# An antibody Fv against a DUF982 domain

The target was a DUF982 domain-containing protein from Alphaproteobacteria.

Target sequence: MIEVNWGETITLYAPKYKKIEHFRTIEKAQYWLRCKWPEMTAQRSEALLKTQLAMDCLIPVGEAKNAFITAAHAAGYSTRTAT

The site comprised a helical stretch including target Leu49, Gln52 and Asp56, the loop from Cys57 through Pro60, the adjoining Val61, and residues near the N-terminus. The binder was an antibody Fv, initially without a reliable docking position.

Starting heavy and light chains: VH: DVQLQESGPSLVKPSQTLSLTCSVTGDPNTLNSWSWIRKFPGNRLEYMGYVHYKDITNYNPSLKSRISITRDTSKNQYYLDLNSVTTEDTATYYCANKGIIYWGQGTLVTVSA VL: DIVLTQSPATLSVTPGNSVSLSCRASQSISDNLHWYQQKSHESPRLLIKYASTLESGIPSRFSGSGSGTDFTLSINSVETEDFGMYFCQQAFTLPLTFGGGTKLEIK

Folding the sequences together gives this model.
């Protein structure tokens, strides 16, 4: 399956989770929000909404990316972007 | 494996409410949005709006006062109500699942006196 | 509203030849442009997301390119099953809009 690329890789890291994880696609980000997210926050819910709407071709990918970054920060991750 | 079927009247009189049902089978995804789109004579497509799995809706502003999109998860059905129709609402109406990725076959609705 | 202008309105091609279909947006939409195919007596189906991302199950002879205002759908070596209507769609701003379509027909 070909996934929707954000155009850059978003890297999440935090000492308390002991892993660095890389997110280049909307689909991977949504899977992590649904299945592997550490906290059930309002920002997670917003990111789930925005990633689904972008996967469904209803909103810009940039809105989904920004919502994902916001959810990551709210969950205690630091983020970096790289092409 | 996802199948969508539109149903409802094929003829509606001006000023009445157009009501359509979309029946969905084979959809395993719980993070979904369901859309209505119409195609006018002459092949012009218009996006009407969606309802999201959290019952959040978004409607085309041109239809805002006339449109309602709702769902019944127990029946796996999604509904379009369009109030106060005119002959300009004559179109083929499509429901779509996963936003606008999987479309039904469409149903022609004619608005005529 | 963002207007999507598709050209040509009709494109006649002999199977085996390659074609390009154009979609132009009235303002920049970055890469937020999607392509659909609708064959006669069928429902539309998504081909390309976000200008260049091929949808799962779509043959690799389809590809998309462009950013900003000018977008192209390319079909390498057109097959008989490819004839039909092609629409572009944007979700950059509300309301979501479609182009007027390009009819791909046999020459």
């Amino acid at each position: 399956m070909i996934e929707v690329n954000w155009g850059e890789t978003i890297t999440l890291y935090a000492p308390k989770y002991k892993k660095i994880e890389h997110f280049r696609t909307i689909e991977k980000a949504q899977y992590w929000l649904r299945c592997k997210w550490p906290e059930m926050t309002a920002q997670r819910s917003e990111a789930l909404l925005k990633t689904q709407l972008a996967m469904d071709c209803l909103i810009p990918v940039g809105e989904a990316k920004n919502a994902f970054i916001t959810a990551a920060h709210a969950a205690g991750y630091s983020t970096r972007t790289a092409t | 494996d996802v199948q969508l079927q539109e149903s409802g009247p094929s003829l509606v009189k001006p000023s009445q409410t157009l009501s359509l049902t979309c029946s969905v089978t084979g959809d395993p995804n719980t993070l979904n949005s369901w859309s209505w789109i119409r195609k006018f004579p002459g092949n012009r497509l218009e996006y009407m709006g969606y309802v999201h799995y959290k019952d959040i809706t978004n409607y085309n502003p041109s239809l805002k006062s006339r449109i309602s999109i709702t769902r019944d998860t127990s029946k796996n059905q999604y509904y379009l109500d369009l109030n106060s129709v005119t002959t300009e609402d004559t179109a083929t109406y499509y429901c779509a699942n996963k936003g606008i990725i999987y479309w039904g076959q469409g149903t022609l609705v004619t608005v005529s006196a | 509203d963002i207007v999507l202008t598709q050209s040509p309105a009709t494109l006649s091609v002999t199977p085996g030849n390659s074609v390009s279909l154009s979609c132009r947006a009235s303002q920049s939409i970055s890469d937020n442009l999607h392509w659909y195919q609708q064959k006669s007596h069928e429902s539309p189906r998504l081909l390309i997301k976000y200008a260049s991302t091929l949808e799962s199950g779509i043959p690799s002879r389809f590809s998309g390119s462009g950013s900003g205002t000018d977008f192209t759908l390319s079909i390498n070596s057109v097959e008989t099953e490819d004839f039909g209507m092609y629409f572009c769609q944007q979700a950059f701003t509300l309301p979501l809009t479609f182009g007027g379509g390009t009819k791909l027909e046999i020459k």

Residues are numbered sequentially along each chain, not by an antibody scheme. All structures and outcomes here are computed predictions, untested by experiment. Each trial was compared with the best design so far, the incumbent.

## The binding loops of both chains

The first trial changed heavy Tyr53 to Phe, heavy Lys98 to Arg and light Phe92 to Asn, none of which had assignable contacts. The variant came out ahead in the prediction and became the incumbent. Arg98 formed a salt bridge with target Asp56, while Phe53 grazed target Gln52 and Asn92 brushed target Pro60. The charge pair plausibly anchored the complex, though its contribution was not isolated.

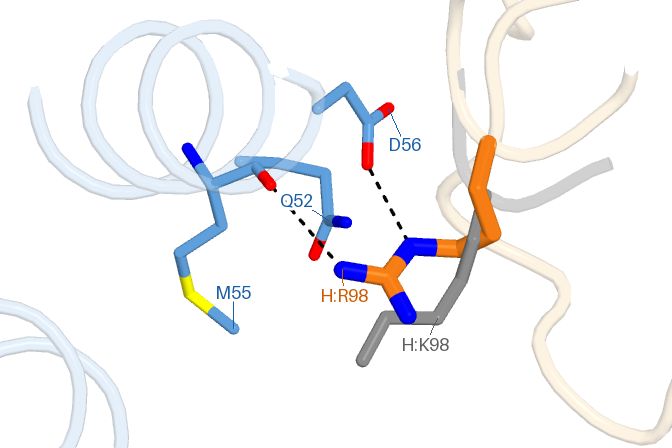
Heavy Lys98 to Arg near target Gln52, Met55 and Asp56, with the old side chain gray, the new one orange and the target blue. Dashes in these pictures mark polar contacts in a single prediction; the text counts only contacts that most of the models share.

Trial 2 combined heavy Asn29 to Gly with light Asp31 to Leu, Asn32 to Lys and Leu54 to Phe. Light Asn32 had rested on target Pro60 and hydrogen-bonded to the Val61 backbone; the others made only glancing contacts. The variant scored far below the incumbent and could not be placed reliably. A long lysine may have been unable to reproduce that short-range bond.

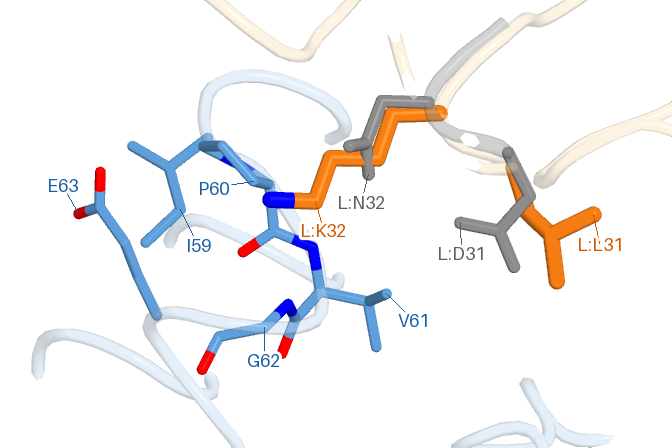
Light Asn32 to Lys and Asp31 to Leu, overlaid on the incumbent's pose near target Pro60 and Val61.

In trial 3, heavy Pro28 to Ser accompanied heavy His52 to Asn. The proline had no persistent contact, and the histidine lay against target Leu49. Predicted binding was much weaker, with no dependable pose. Losing proline's rigidity could have unsettled CDR-H1, but the two effects could not be separated.

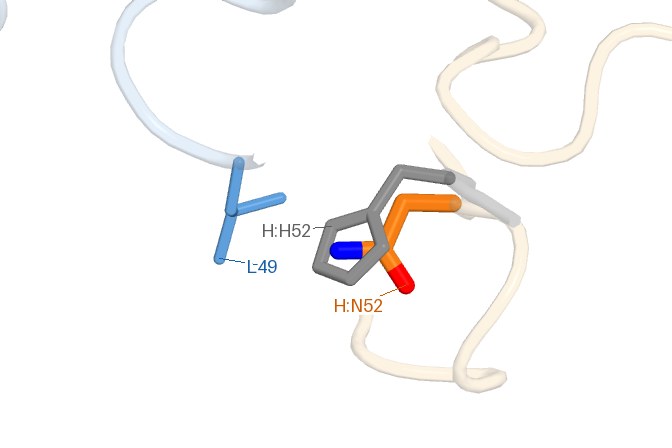
Heavy His52 to Asn, overlaid on the incumbent's pose beside target Leu49.

Trial 4 changed heavy Thr30 to Pro, heavy Asn32 to Ser, light Asn32 to Asp and light Leu94 to Phe. Only light Asn32 had engaged the target, at Pro60 and Val61. The set was expected to enhance affinity and was kept. Light Asp32 preserved both interactions, heavy Ser32 skimmed target Gln52 and Asp56, and the heavy Ser33 backbone gained a hydrogen bond to Asp56. Pro30 and Phe94 made no lasting contact, so a better-seated CDR-H1 was one possible explanation.

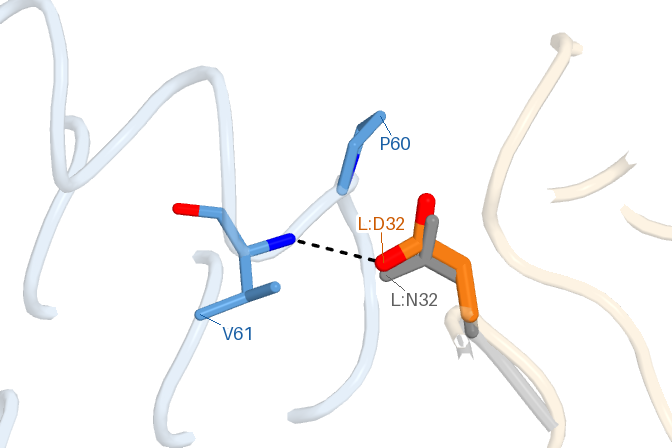
Light Asn32 to Asp beside target Pro60 and Val61.

## CDR-H3 and its neighbours

Heavy Ile100 to Trp and Ile101 to Asn made up trial 5. Ile100 had lain against target Leu58, and Ile101 against Asp56 and Cys57. The pair fell far behind in the prediction, leaving no credible complex. A bulky indole beside a newly polar residue probably fitted this largely nonpolar patch poorly.

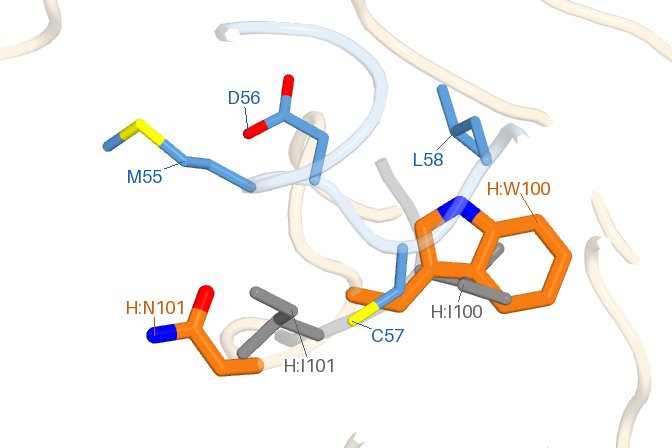
Heavy Ile100 to Trp and Ile101 to Asn, overlaid on the incumbent's pose near target Asp56, Cys57 and Leu58.

Trial 6 paired heavy Phe53 to His with heavy Gly99 to Lys. Phe53 had leaned on target Gln52, and Gly99 had just reached target Asp56 and Leu58. The variant was predicted to bind much more weakly, and its position became uncertain. Despite the nearby acid, there may have been no room for lysine where glycine had sat.

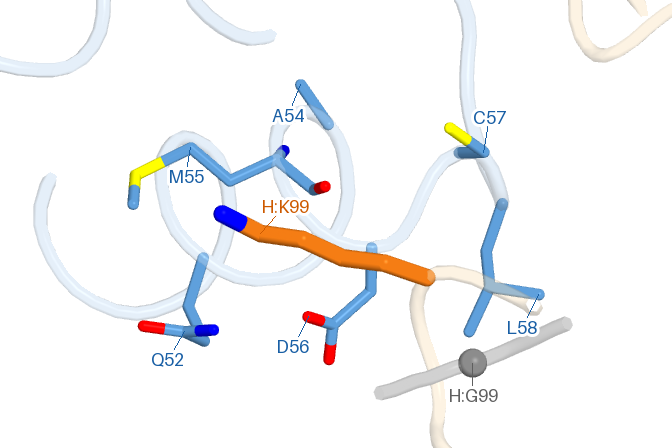
Heavy Gly99 to Lys, overlaid on the incumbent's pose near target Asp56 and Leu58.

Trial 7 introduced heavy Leu31 to Tyr, Ser32 to Gly and Gly99 to Asn, with light Tyr50 to Phe. Leu31 had contacted target Arg34 and Gln52, while Ser32 and Gly99 had grazed Asp56. Tyr50 had touched target Val4, Ala54 and Val61 and hydrogen-bonded to the Ala54 and Ile59 backbones. The design scored far below the incumbent, without a settled pose. Removing the tyrosine hydroxyl and filling the space at Gly99 were both plausible causes.

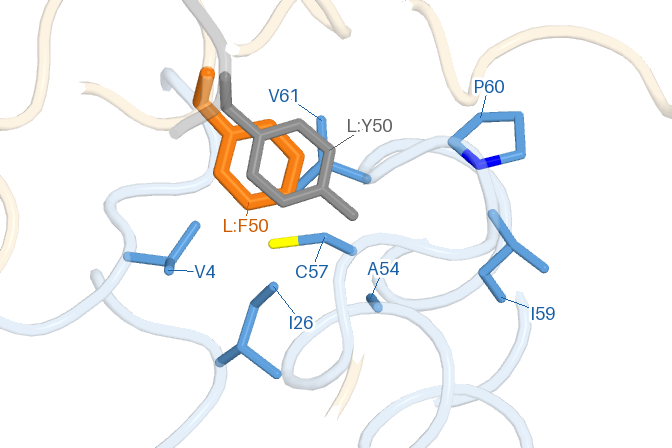
Light Tyr50 to Phe, overlaid on the incumbent's pose near target Val4, Ala54, Ile59 and Val61.

In trial 8, heavy Ile100 to Val shortened a side chain resting on target Leu58, and light Glu55 to Met replaced one with no regular contact. This variant was predicted to bind more tightly and became the incumbent. Val100 met both target Cys57 and Leu58, and Met55 brushed target Ile2. Light Tyr50 gained contact with Cys57, while light Ala91 left target Ile59. The smaller branched residue may have let the target loop settle differently, although the methionine could also have contributed.

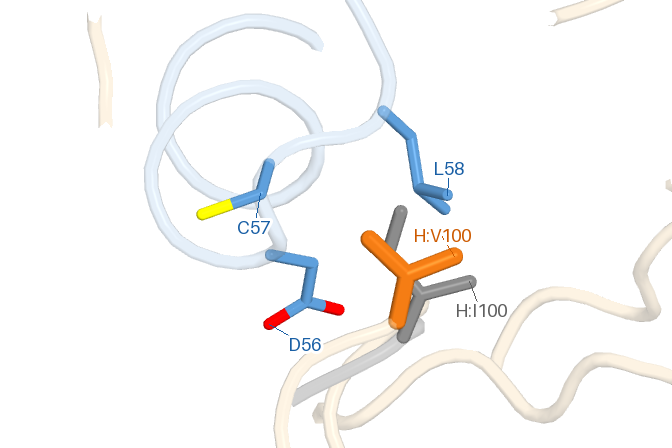
Heavy Ile100 to Val beside target Asp56, Cys57 and Leu58.

Trial 9 changed heavy Leu31 to Thr, Ser32 to His and Arg98 to Ala. Leu31 had contacted target Gln52, Ser32 had skimmed Asp56, and Arg98 had both paired with Asp56 and bonded to the target Met55 backbone. The variant came out behind in the prediction. Thr31 added a hydrogen bond to Gln52, but His32 and Ala98 touched the target only lightly. The new bond apparently did not repay the loss of arginine's interactions.

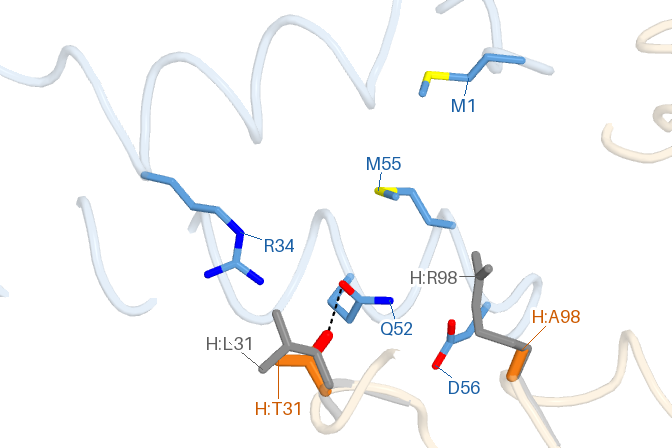
Heavy Leu31 to Thr and Arg98 to Ala near target Gln52, Met55 and Asp56.

## The light-chain face and CDR-H2

Light Tyr50 to Lys and Leu96 to Gly formed trial 10. Tyr50 had bonded to the target backbone amid Val4, Ala54, Cys57 and Val61, and Leu96 had brushed target Leu58. The substitutions were expected to reduce affinity sharply, and no reliable pose emerged. Lysine offered neither a flat ring nor a hydroxyl, which probably mattered alongside the lost leucine.

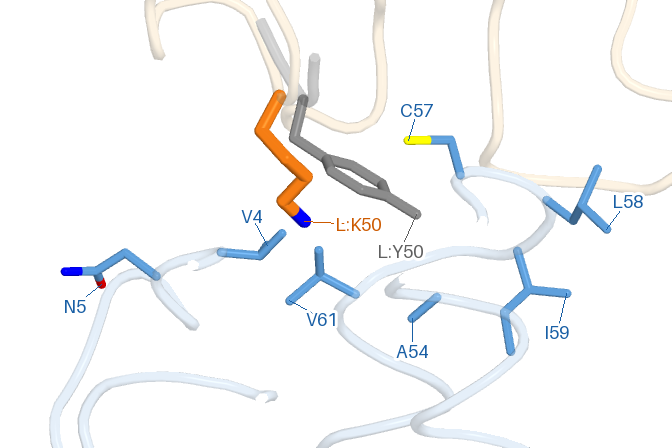
Light Tyr50 to Lys, overlaid on the incumbent's pose near target Val4, Ala54, Cys57 and Val61.

Trial 11 revisited heavy His52 to Asn, now with light Asp31 to Ser. His52 had lain against target Leu49 and Leu53, whereas Asp31 had no stable partner. The variant scored above the incumbent and replaced it. Asn52 retained only Leu49 and Ser31 stayed unengaged, so the contacts did not explain the gain. The setback in trial 3 had presumably depended on Pro28 to Ser or on the earlier background.

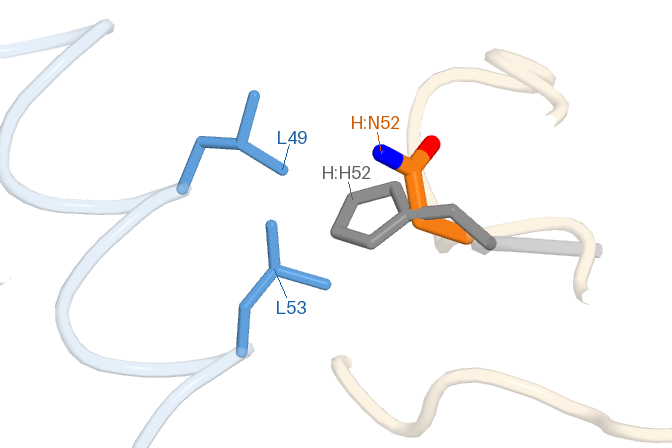
Heavy His52 to Asn beside target Leu49 and Leu53.

Trial 12 combined heavy Lys54 to Asn with light Asp32 to Asn, Ala91 to Gly and Leu96 to Ser. Lys54 had grazed target Ser45, Asp32 had held Pro60 and the Val61 backbone, and Ala91 and Leu96 had both met target Leu58. The design came out far behind in the prediction. Asn54 and Ser96 lost contact, Gly91 only skimmed the loop, and Asn32 lacked the Val61 bond. Light Lys49 and Gln89 gained backbone bonds, but heavy Arg98 and Val100 lost theirs. Since asparagine had bonded to Val61 earlier, reduced packing around Leu58 seemed the likelier cause.

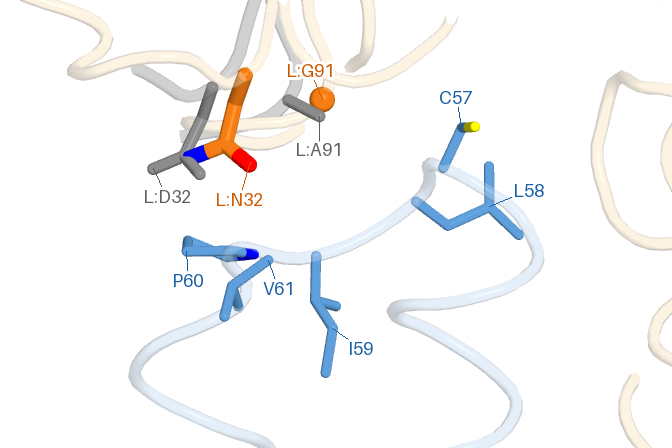
Light Ala91 to Gly and Asp32 to Asn near target Leu58, Pro60 and Val61.

In trial 13, heavy Asn52 to Ser and Ile56 to Asp altered residues that touched target Leu49, the former more closely. Predicted binding was essentially unchanged, and the incumbent stayed. Both new side chains grazed Leu49, while heavy Lys54 came to rest against it and heavy Arg98 against target Asp56. This edge appeared tolerant, perhaps because neighbours could compensate.

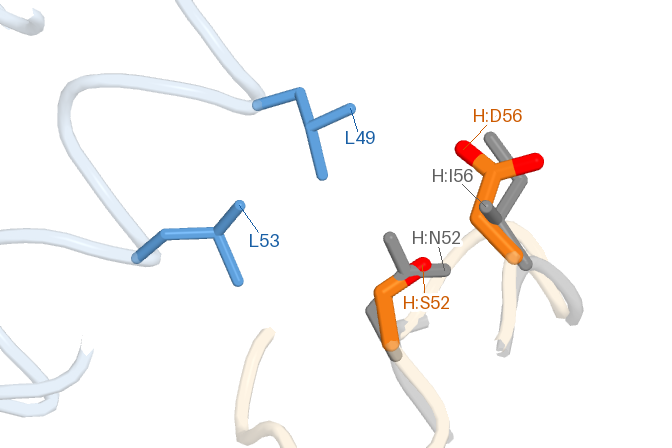
Heavy Asn52 to Ser and Ile56 to Asp near target Leu49 and Leu53.

## Around the target's helix and loop

Trial 14 changed heavy Ser33 to Thr and Arg98 to Glu. Ser33 had hydrogen-bonded to target Asp56 through backbone and side chain, and Arg98 had engaged Asp56 and the Met55 backbone. The variant was predicted to bind more weakly. Thr33 kept both bonds and added packing on Asp56 and Leu58, but Glu98 set a negative charge near Asp56, and light Lys49 lost its bond to target Ile2. Repulsion in place of a salt bridge was the likely cost.

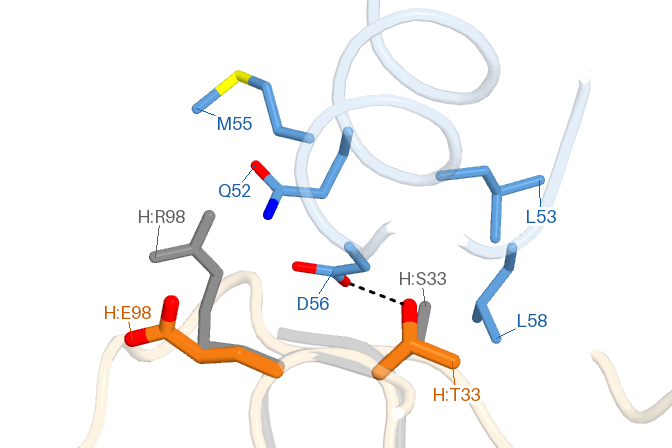
Heavy Ser33 to Thr and Arg98 to Glu near target Met55, Asp56 and Leu58.

Trial 15 brought heavy Ser33 to Arg and Phe53 to Met together with light Leu54 to Lys and Ala91 to Ile. Ser33 had bonded to target Asp56, Phe53 had covered Leu49 and Gln52, Ala91 had met Leu58, and Leu54 had no consistent contact. The variant scored far below the incumbent. Arg33 formed a salt bridge with Asp56, while heavy Arg98 lost its own and heavy Val100 left Leu58. Met53 disengaged, Ile91 shifted to target Ile59 and Pro60, and Lys54 brushed Ile2. The larger residues seemed to displace existing interactions.

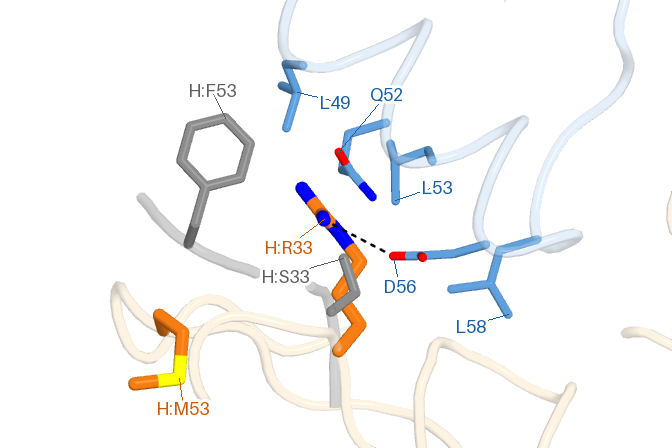
Heavy Ser33 to Arg and Phe53 to Met near target Leu49, Gln52 and Asp56.

Heavy Leu31 to Pro and light Ser56 to Val were paired in trial 16. Leu31 had rested on target Gln52, and Ser56 had skimmed target Ile2. The variant came out about level in the prediction and was not adopted. Pro31 only grazed Gln52, Val56 brushed target Met1 and Ile2, and heavy Arg98 lost its Met55 bond. That bond and the leucine's packing thus seemed of modest importance.

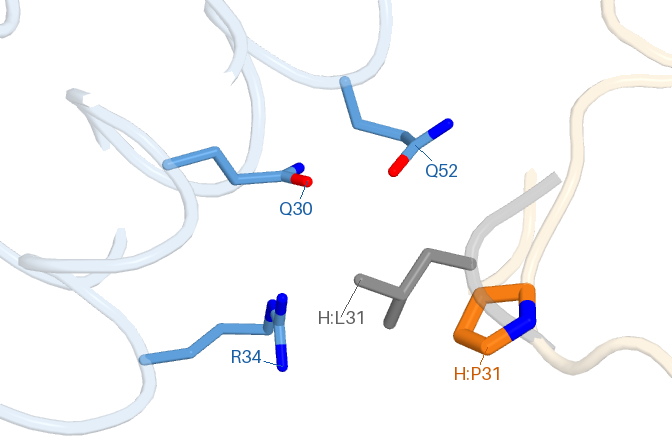
Heavy Leu31 to Pro near target Gln30, Arg34 and Gln52.

Trial 17 combined heavy Ile101 to Asn with light Tyr50 to Trp. Both old residues had touched target Cys57, and Tyr50 had also contacted Val4 and Val61 and bonded to the Ala54 and Ile59 backbones. The pair was expected to reduce affinity greatly. Trp50 packed broadly but made neither bond, and Asn101 touched only lightly. Heavy Val100 lost its packing on Cys57 and Leu58, and heavy Arg98 its Met55 bond. Extra aromatic surface apparently could not replace the original fit.

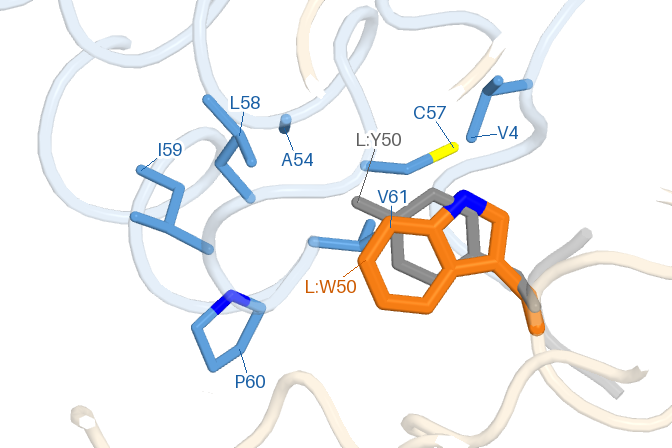
Light Tyr50 to Trp near target Val4, Ala54, Cys57, Ile59 and Val61.

Trial 18 changed heavy Asn29 to His, Leu31 to Val and Val100 to Phe, with light Leu96 to His. Asn29 and Leu31 had touched target Gln52. Val100 and Leu96 had flanked target Leu58, with Val100 also meeting Cys57 and sharing a backbone hydrogen bond with Asp56. Predicted binding was far weaker, with no trustworthy pose. As in trial 5, an aromatic ring at heavy position 100 may have crowded the loop.

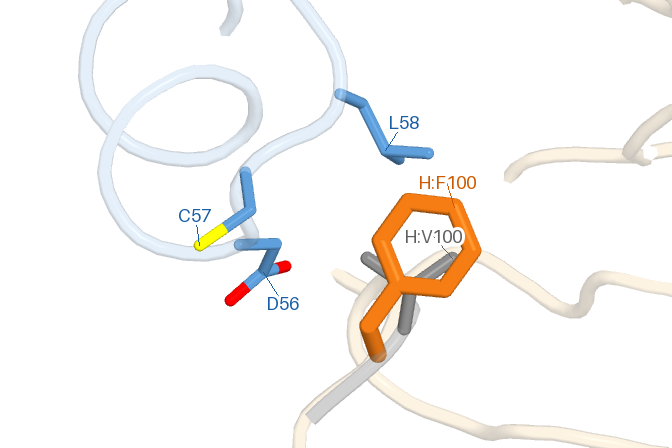
Heavy Val100 to Phe, overlaid on the incumbent's pose near target Asp56, Cys57 and Leu58.

## The assembled interface

The best design was that of trial 11, which also carried the substitutions of trials 1, 4 and 8. It came out far ahead of the start in the prediction, although its modelled interface was only moderately certain.

Final heavy and light chains: VH: DVQLQESGPSLVKPSQTLSLTCSVTGDPNPLSSWSWIRKFPGNRLEYMGYVNFKDITNYNPSLKSRISITRDTSKNQYYLDLNSVTTEDTATYYCANRGVIYWGQGTLVTVSA VL: DIVLTQSPATLSVTPGNSVSLSCRASQSISSDLHWYQQKSHESPRLLIKYASTLMSGIPSRFSGSGSGTDFTLSINSVETEDFGMYFCQQANTFPLTFGGGTKLEIK

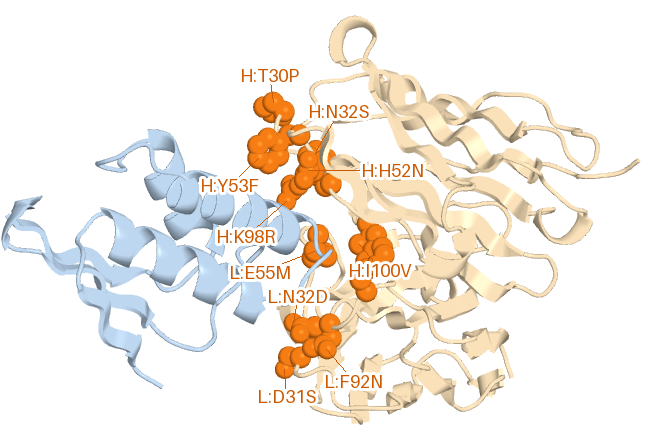
The whole final complex, with the target pale blue, the binder pale orange and side chains that differ from the start as orange spheres.

Because substitutions came in groups, individual preferences remained inferences. At target Asp56, the predictions favored a positive partner, heavy Arg98, and a small hydrogen-bonding residue, heavy Ser33. Around target Cys57 and Leu58, they favored compact nonpolar side chains: heavy Val100 and Ile101 and light Ala91 and Leu96, with glycine retained at heavy 99.

Light Tyr50 supplied a ring for target Val4, Cys57 and Val61 and a hydroxyl for the nearby backbone. Light Asp32, His34 and framework Lys49 bonded to the backbones of target Val61, Cys57 and Ile2, respectively. Heavy Tyr50 and Phe53 provided aromatic cover for the target helix, while heavy positions 31, 52 and 56 allowed some variation.

The predictions disfavored variants that removed or reversed the charge at heavy 98, added bulk at heavy 33, 99 or 100, put polar residues at heavy 101 or light 96, or replaced light Tyr50.